Q: An aromatic side chain stands out at this largely helical, charged site: a phenylalanine in a loop of the target, a bacterial putative 4-hydroxy-4-methyl-2-oxoglutarate aldolase.

The target sequence is: MSPTADLARRFAALYTGALTDVLDRHGHLQQTLPAELTPLEPGTRLAGPAYPVLGRPHPSHDYDTSIRRILEMLGSVPPGHVAVYQCNDRTAAHFGELSATSLATRGCAGAVIDGGTRDAEYILRERFPVFSRYVTPQDCVPRWELLAHGDVTIVIGGVRVAPGDWIVGDRDGVVVVPGQRAEEFLIEAEAKVATENEIRDFVREGMPPLDAYERYGTF

The starting nanobody is: EVQLVESGGGVVQPGGSLRLSCAASGFTISNNAMYWYRQAAGIERELIASIATNGKTRYVDSVKGRFTISRDNSENTMYLQMNSLRAEDTGLYYCAADNIFRPGLEPAYWGQGTLVTVSS

Co-folded model of the target and the binder:
Amino acid sequence: MSPTADLARRFAALYTGALTDVLDRHGHLQQTLPAELTPLEPGTRLAGPAYPVLGRPHPSHDYDTSIRRILEMLGSVPPGHVAVYQCNDRTAAHFGELSATSLATRGCAGAVIDGGTRDAEYILRERFPVFSRYVTPQDCVPRWELLAHGDVTIVIGGVRVAPGDWIVGDRDGVVVVPGQRAEEFLIEAEAKVATENEIRDFVREGMPPLDAYERYGTF
Amino acid sequence: EVQLVESGGGVVQPGGSLRLSCAASGFTISNNAMYWYRQAAGIERELIASIATNGKTRYVDSVKGRFTISRDNSENTMYLQMNSLRAEDTGLYYCAADNIFRPGLEPAYWGQGTLVTVSS
């Protein structure tokens, strides 16, 4: 198993709140993407290094050029990565079944679309994890221009997403973990969750909550 | 009162070994996630190892295979065995404890640090 695959499995085993708590402790106070970025269905989870994608609306009559740029990007996303789109557009779908099939076939971990998704039923059949701001049948080609991908830093709702930052998503939302310190934050979050699991088990067995606080929470 | 006191730092040649201790008083270390951090001159403190309440250990890649975190619950003491030391391991080493009921901005307690110098 590659080091990236190991980290992805470990991140996916955490709830996003554990990560934001650790990030807050270390001064990273703005790492949660906008709440409108929700999974296509409940229970969707993803974890992987970010592959940023940047685009904007463009009045274009050249369908071929528009689609070629998107297809070139889809072929460039490395395995295990999460494609993260700053679309700068709230009118069209920037992600659909072809995008999902292409990324899934390459072994990518999922996509986060600050924009629109279509073909939701087909994407769910593929079991490819997608978080999206909205769904719509309206295709963005050719009225949307892909500007940059891969080696670009994007901003979604005031949150910076740089290449290699870790993207972790669950029902509560999407968290961006700075790539330079991702391993360190992961280790801290794992220890936190292990303690919480122990407390939960004791409470389920009948330990009064005050007793749990006194054992684990007072110094 | 709650205290964490590190000891065992010193000067050692590259390839050498040191064992750091973190003696805790005022709480039970097995009920808390415990951590070792280090801080080299001019950079931010970095986490290098953890031990969870269930005994599971984790290490950052830069120390994995060379450092071992452990604890002795009867002595209420955590240890860091450091082998195959390198110049880049030089720094202040801190132990830390977290209180699960106070998630957020600051760790519950830190020790004062013990200095490790790896020099030829």
């Amino acid at each position: 198993m590659s080091p990236t695959a190991d980290l992805a499995r470990r991140f996916a085993a955490l709830y996003t709140g554990a990560l934001t708590d650790v990030l807050d402790r270390h001064g990273h106070l703005q790492q949660t993407l906008p709440a409108e970025l929700t999974p296509l269905e409940p229970g969707t989870r993803l974890a992987g290094p970010a592959y940023p994608v940047l685009g904007r609306p463009h009045p274009s009559h050249d369908y071929d050029t528009s689609i070629r740029r998107i297809l070139e990007m889809l072929g460039s996303v490395p395995p295990g990565h999460v494609a993260v789109y700053q679309c700068n557009d709230r009118t069209a779908a920037h992600f659909g079944e072809l995008s999902a099939t292409s990324l899934a076939t390459r072994g990518c971990a999922g996509a986060v679309i600050d924009g629109g998704t279509r073909d939701a039923e087909y994407i769910l059949r593929e079991r490819f994890p997608v978080f999206s701001r909205y769904v719509t049948p309206q295709d963005c080609v050719p009225r949307w221009e892909l500007l940059a991908h891969g080696d670009v830093t994007i901003v979604i709702g005031g949150v910076r997403v740089a290449p290699g930052d870790w993207i972790v998503g669950d029902r509560d939302g999407v968290v961006v973990v700075p790539g330079q310190r991702a391993e360190e934050f992961l280790i801290e979050a794992e220890a936190k969750v292990a303690t919480e699991n122990e407390i939960r088990d004791f409470v389920r067995e009948g330990m009064p909550p005050l007793d749990a606080y006194e054992r684990y929470g007072t110094f | 009162e709650v205290q964490l006191v590190e000891s065992g730092g010193g000067v050692v040649q590259p390839g050498g070994s040191l064992r750091l201790s973190c003696a805790a008083s005022g709480f039970t270390i097995s009920n808390n996630a415990m951590y070792w951090y280090r801080q080299a001159a001019g950079i931010e403190r970095e986490l290098i190892a953890s031990i969870a309440t269930n005994g599971k250990t984790r290490y950052v890649d830069s120390v994995k295979g060379r450092f071992t975190i452990s604890r002795d619950n009867s002595e209420n003491t955590m240890y860091l065995q450091m082998n195959s030391l390198r110049a880049e391991d030089t720094g202040l080493y801190y132990c830390a404890a977290d209180n699960i009921f106070r998630p957020g901005l600051e760790p519950a307690y830190w020790g004062q640090g013990t200095l490790v110098t790896v020099s030829s």

How do they meet?

A: Every structure and binding effect here is inferred by computation, not measured. With each chain numbered sequentially, that phenylalanine is target F219, surrounded by binder V2, F27, N32, N99 and Y109. The nanobody also lies along the target's helical stretch from E183 to I199.

Q: What happens with F27→W, T53→H and N99→F, one in each of the binder's CDR loops?

A: Predicted binding is greatly reduced, and no reliable pose emerges. Originally, binder F27 and N99 touch target F219, N99 hydrogen-bonds to the target's G217 backbone, and T53 to target E198. Larger rings may not fit these places. The starting design stays.

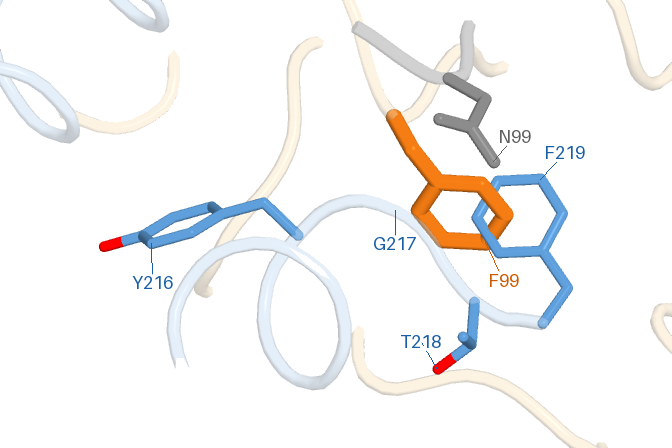
N99→F is overlaid on the earlier pose near target G217 and F219, with the old side chain gray, the new orange and the target blue. Throughout, dashed lines are the polar contacts of just the one model drawn; the discussion ignores those that don't recur across predictions.

Q: And Y35→I in CDR1 with T53→V in CDR2?

A: Predicted affinity falls sharply, again without a dependable pose. Valine resembles threonine in shape but lacks the hydroxyl for bonding to target E198, while isoleucine removes a ring resting on target E188 and A191. Either loss could matter.

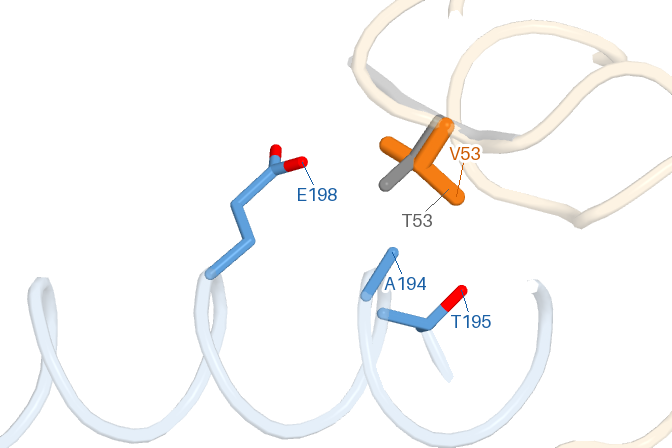
T53→V is overlaid on the earlier pose beside target T195 and E198.

Q: What about N32→H in CDR1 with P107→L in CDR3?

A: Predicted binding is greatly improved, making this the best design so far. Binder N32 touches only target F219, whereas histidine also reaches target Y216, and its flat ring plausibly suits those aromatic neighbours. Binder position 107 has no stable contact before or after, though replacing proline could alter the loop. Both mutations carry forward.

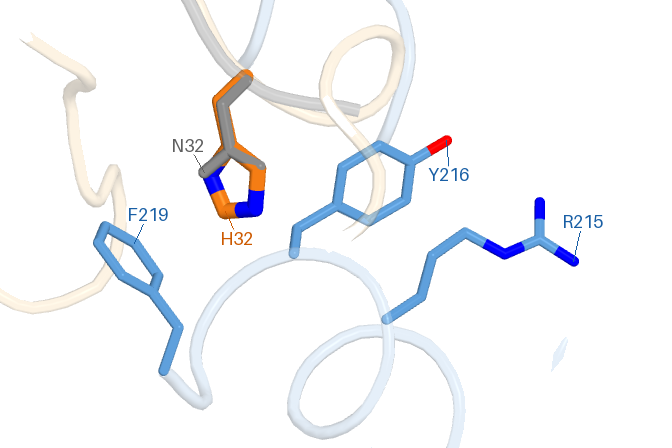
N32→H is shown with target R215, Y216 and F219.

Q: On that background, what do S30→R and N31→F in CDR1 do with N54→D in CDR2?

A: They are predicted to impair binding severely, leaving the pose uncertain, and are not kept. Beforehand, binder S30 has no stable partner, N31 lies against target R215 and Y216, and N54 grazes target A194 and E198. An aspartate so near that glutamate may be repelled.

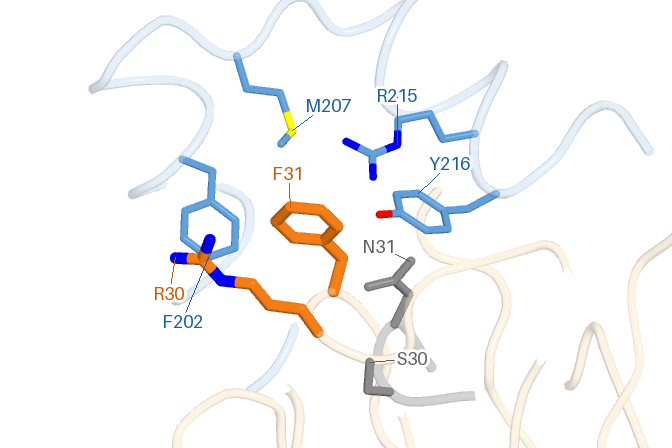
N31→F and S30→R appear with target F202, M207, R215 and Y216.

Q: Suppose S30→R and N31→F come with L105→G in CDR3?

A: Predicted affinity rises, and all three join the best design so far. Binder R30 forms a salt bridge with target E198, and F31 keeps the packing against target R215 and Y216. Binder L105 has no lasting contact by this stage, whereas G105 hydrogen-bonds through its backbone to target R25. The contrast casts suspicion on N54→D in the previous step, although position 105 differs too.

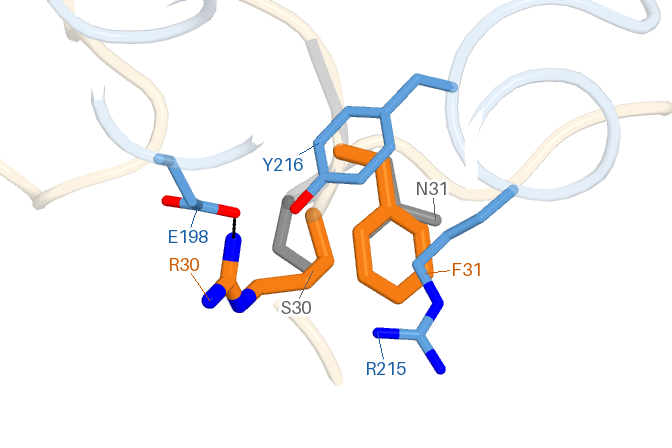
N31→F and S30→R appear with target E198, R215 and Y216.

Q: From there, how do R102→I and G105→Q in CDR3 fare?

A: Predicted binding is reduced, so neither stays. Binder R102 hydrogen-bonds through its backbone to target R25 and also bonds to the target's F219 backbone, while isoleucine holds neither. Binder Q105 retains its backbone bond to target R25, making the lost arginine the likelier cause.

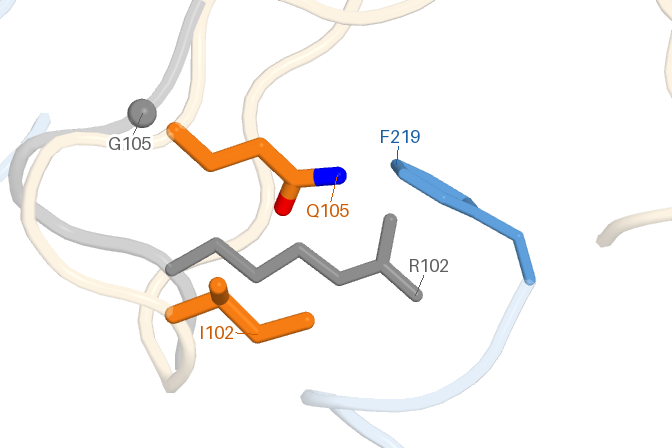
G105→Q and R102→I are shown with target F219.

Q: And P103→Y with G105→Y, in the same loop?

A: Predicted affinity falls. Binder P103 rests on target D21, but its replacement finds no stable partner. Binder Y105 only brushes target D24 and R25, without glycine's backbone bond. Proline and glycine may support a loop shape that the tyrosines disturb.

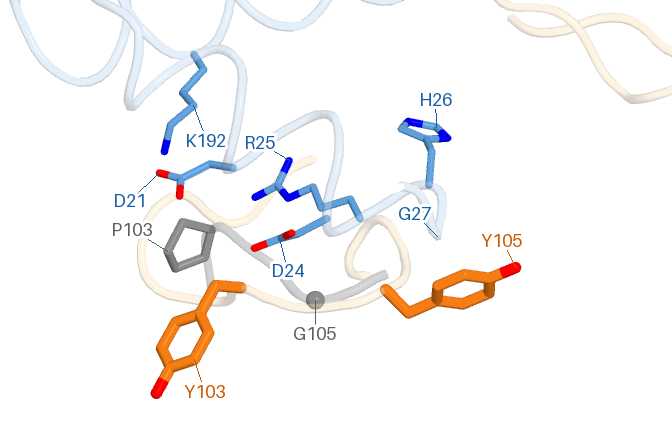
P103→Y and G105→Y appear with target D21, D24 and R25.

Q: What follows from F31→V and Y35→T in CDR1, plus R58→K in CDR2?

A: Predicted binding is much reduced, with no trustworthy pose. Small branched side chains replace the rings lying on target R215 and Y216 and on target E188 and A191. Binder R58 forms a salt bridge with target E190 and leans on target R10 and I187; lysine keeps the charge but may not reproduce that reach and packing.

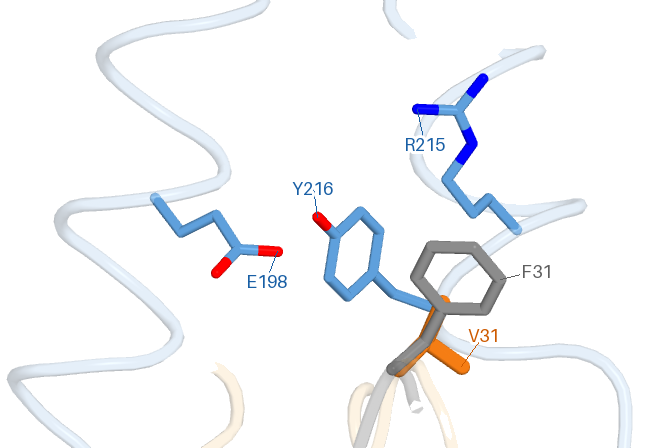
F31→V is overlaid on the earlier pose near target R215 and Y216.

Q: How about F31→M, Y35→K and P103→Y?

A: Together they are predicted to impair binding heavily, and the binder cannot be placed reliably. Lysine might seem suited to target E188, but it removes a ring that also covers target A191. With the packing on target Y216 and D21 altered too, the cause remains open.

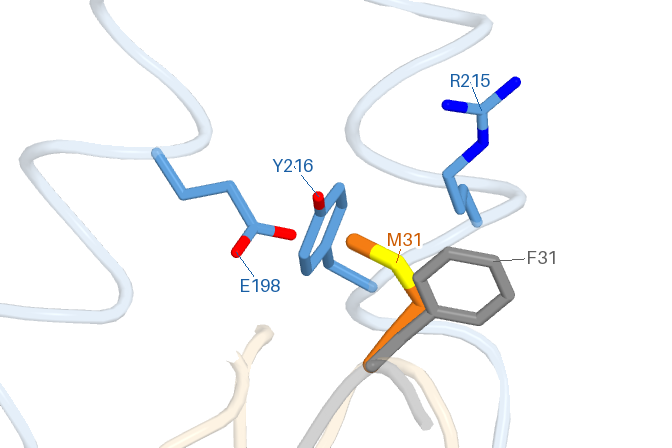
F31→M is overlaid on the earlier pose near target E198, R215 and Y216.

Q: What of R58→W, with F101→M and A108→S in CDR3?

A: Predicted affinity drops steeply, and the pose is unresolved. Tryptophan cannot form the salt bridge to target E190. Binder F101 nestles against target A212, Y213, Y216 and G217, a patch that flexible methionine may fill less well, while serine adds polarity where binder A108 touches target F219.

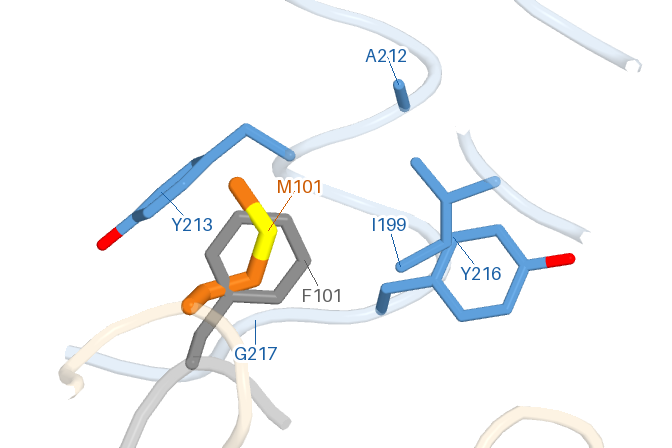
F101→M is shown among target I199, A212, Y213, Y216 and G217.

Q: And Y35→H alongside A108→Y and Y109→K in CDR3?

A: Predicted binding is strongly reduced. Binder H35 only skims target R25 and A191, giving up tyrosine's packing on target E188. Binder Y108 reaches target T218 and F219, but binder V2, F27 and position 109 all lose that phenylalanine, and H32 loses target Y216. A new ring apparently does not make up for the disrupted cluster.

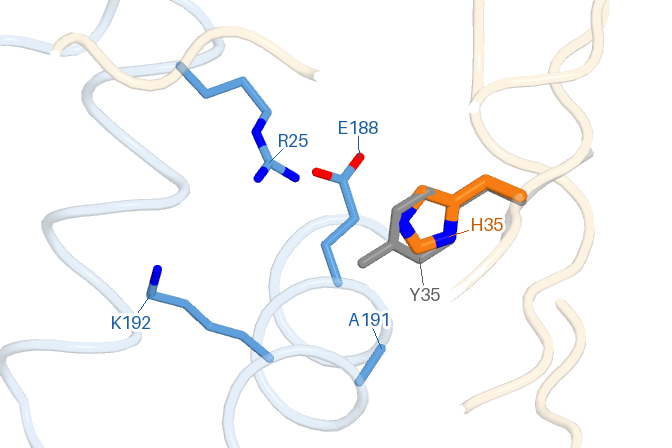
Y35→H appears with target R25, E188, A191 and K192.

Q: What do R30→G and H32→N do in CDR1?

A: Predicted affinity falls a long way. Glycine gives up the salt bridge to target E198, and asparagine keeps target F219 but loses Y216. This supports the value of those earlier gains without separating their contributions.

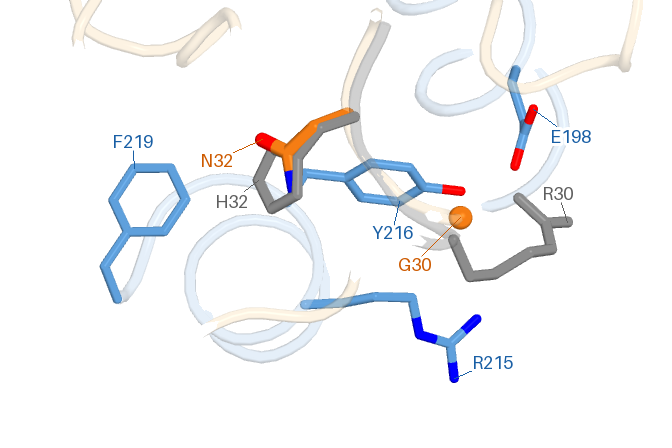
H32→N and R30→G are shown with target E198, Y216 and F219.

Q: How does the binder respond to F31→Y, A33→L and T53→N?

A: Predicted binding is greatly reduced, with no convincing pose. Binder A33, in CDR1, sits against target A191, where leucine may be too bulky. Asparagine may miss threonine's hydrogen bond to target E198, and tyrosine adds a hydroxyl to the ring beside target R215 and Y216.

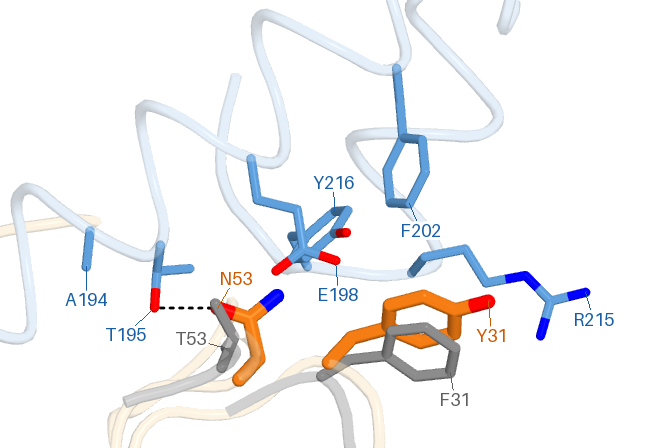
T53→N and F31→Y appear with target T195, E198, R215 and Y216.

Q: And to F27→Y, F31→T and N99→F?

A: This step is predicted to impair binding markedly. Binder T31 keeps its position's packing and adds a hydrogen bond to the target's R215 backbone, while H32 gains one to the target's Y216 backbone. Yet binder Y27 and F99 hold no stable contacts, so the bond to target G217 disappears. Binder V2 and H32 also leave target F219, and I100 leaves target K192. The new bonds seem poor compensation.

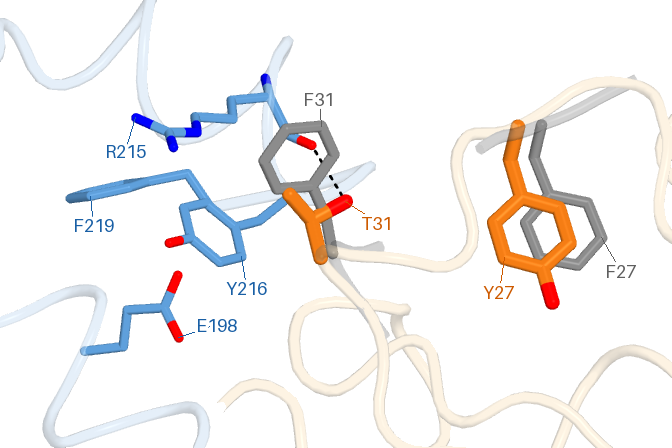
F31→T and F27→Y are shown with target R215, Y216 and F219.

Q: What about R58→K, F101→W and P103→L?

A: Predicted affinity falls sharply, and no pose is well supported. Tryptophan may overfill the space by target Y213 and Y216, leucine may relax the loop at target D21, and lysine may pair less well with target E190. Keeping a side chain's chemical class need not preserve its fit.

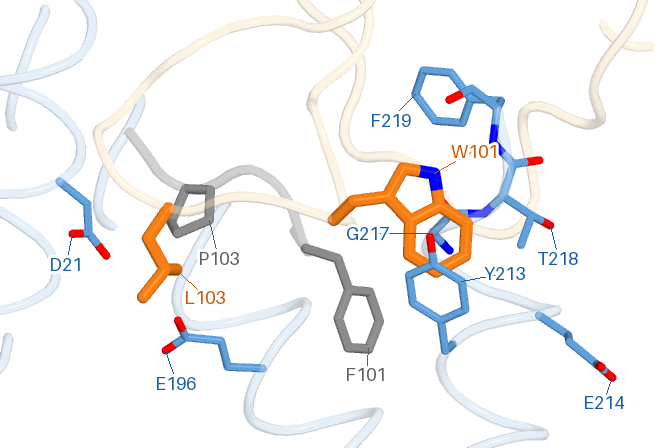
F101→W and P103→L are overlaid on the earlier pose near target D21, Y213 and G217.

Q: Then F31→L, A33→T and N54→S?

A: Predicted binding is much reduced, again without a settled pose. Leucine removes the ring beside target R215 and Y216, and threonine adds a branch against target A191. Binder N54 has only glancing contacts beforehand. Crowding at binder position 33 would also fit the A33→L step, but neither isolates it.

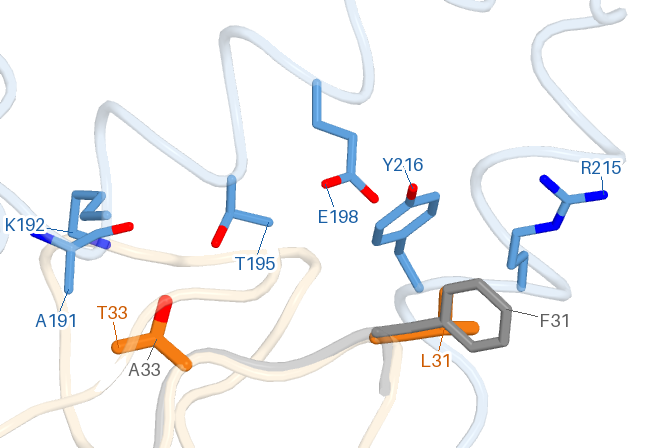
F31→L and A33→T are overlaid on the earlier pose near target A191, R215 and Y216.

Q: What comes of A97→E and L107→Q, toward opposite ends of CDR3?

A: They are predicted to impair binding severely. In the best design so far, binder A97 grazes target F219 and L107 now rests on target R25. Neither polar replacement keeps a stable contact. Although binder F101 gains target R25, binder V2 and F27 lose target F219 and H32 loses target Y216, suggesting a disturbance beyond the mutated loop.

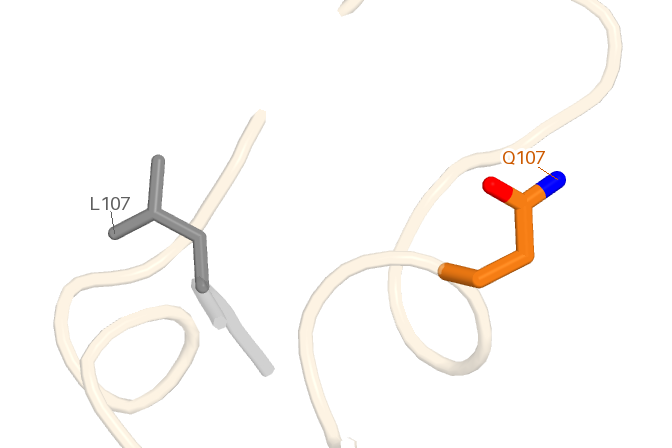
L107→Q is shown with the old binder overlaid on the new pose.

Q: Which design comes out best overall?

A: The one carrying S30→R, N31→F, N32→H, L105→G and P107→L. Its predicted binding is greatly improved over the start, and its interface is modelled with confidence.

Its sequence is: EVQLVESGGGVVQPGGSLRLSCAASGFTIRFHAMYWYRQAAGIERELIASIATNGKTRYVDSVKGRFTISRDNSENTMYLQMNSLRAEDTGLYYCAADNIFRPGGELAYWGQGTLVTVSS

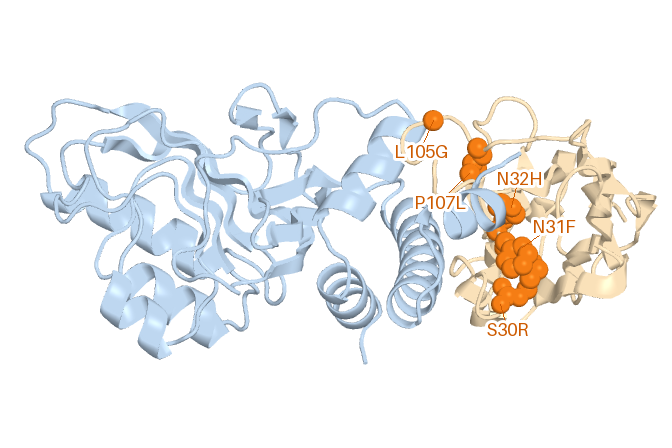
The whole final complex shows the target in pale blue and the binder in pale orange, with side chains that differ from the start as orange spheres.

Q: So what does this target want from a binder?

A: The predictions favor a largely nonpolar, aromatic enclosure for target F219, built from binder V2, F27, H32, A108 and Y109, with N99 bonding to the neighbouring target backbone. They favor rings at binder positions 31, 32 and 101 around target Y216, and arginines at binder 30 and 58 facing target E198 and E190.

Along the helix, the preferred binder has a small A33, an aromatic Y35 and a hydroxyl at T53. Near target D21 and R25, it has R102 and G105 making backbone bonds, with P103 and L107 supplying packing.

Since the mutations come in groups, individual preferences remain inferences. Still, the predictions argue against extra bulk at binder 33 or 99, an acid beside target E198, replacing binder Y35, and gaining a contact at the expense of the cluster around target F219.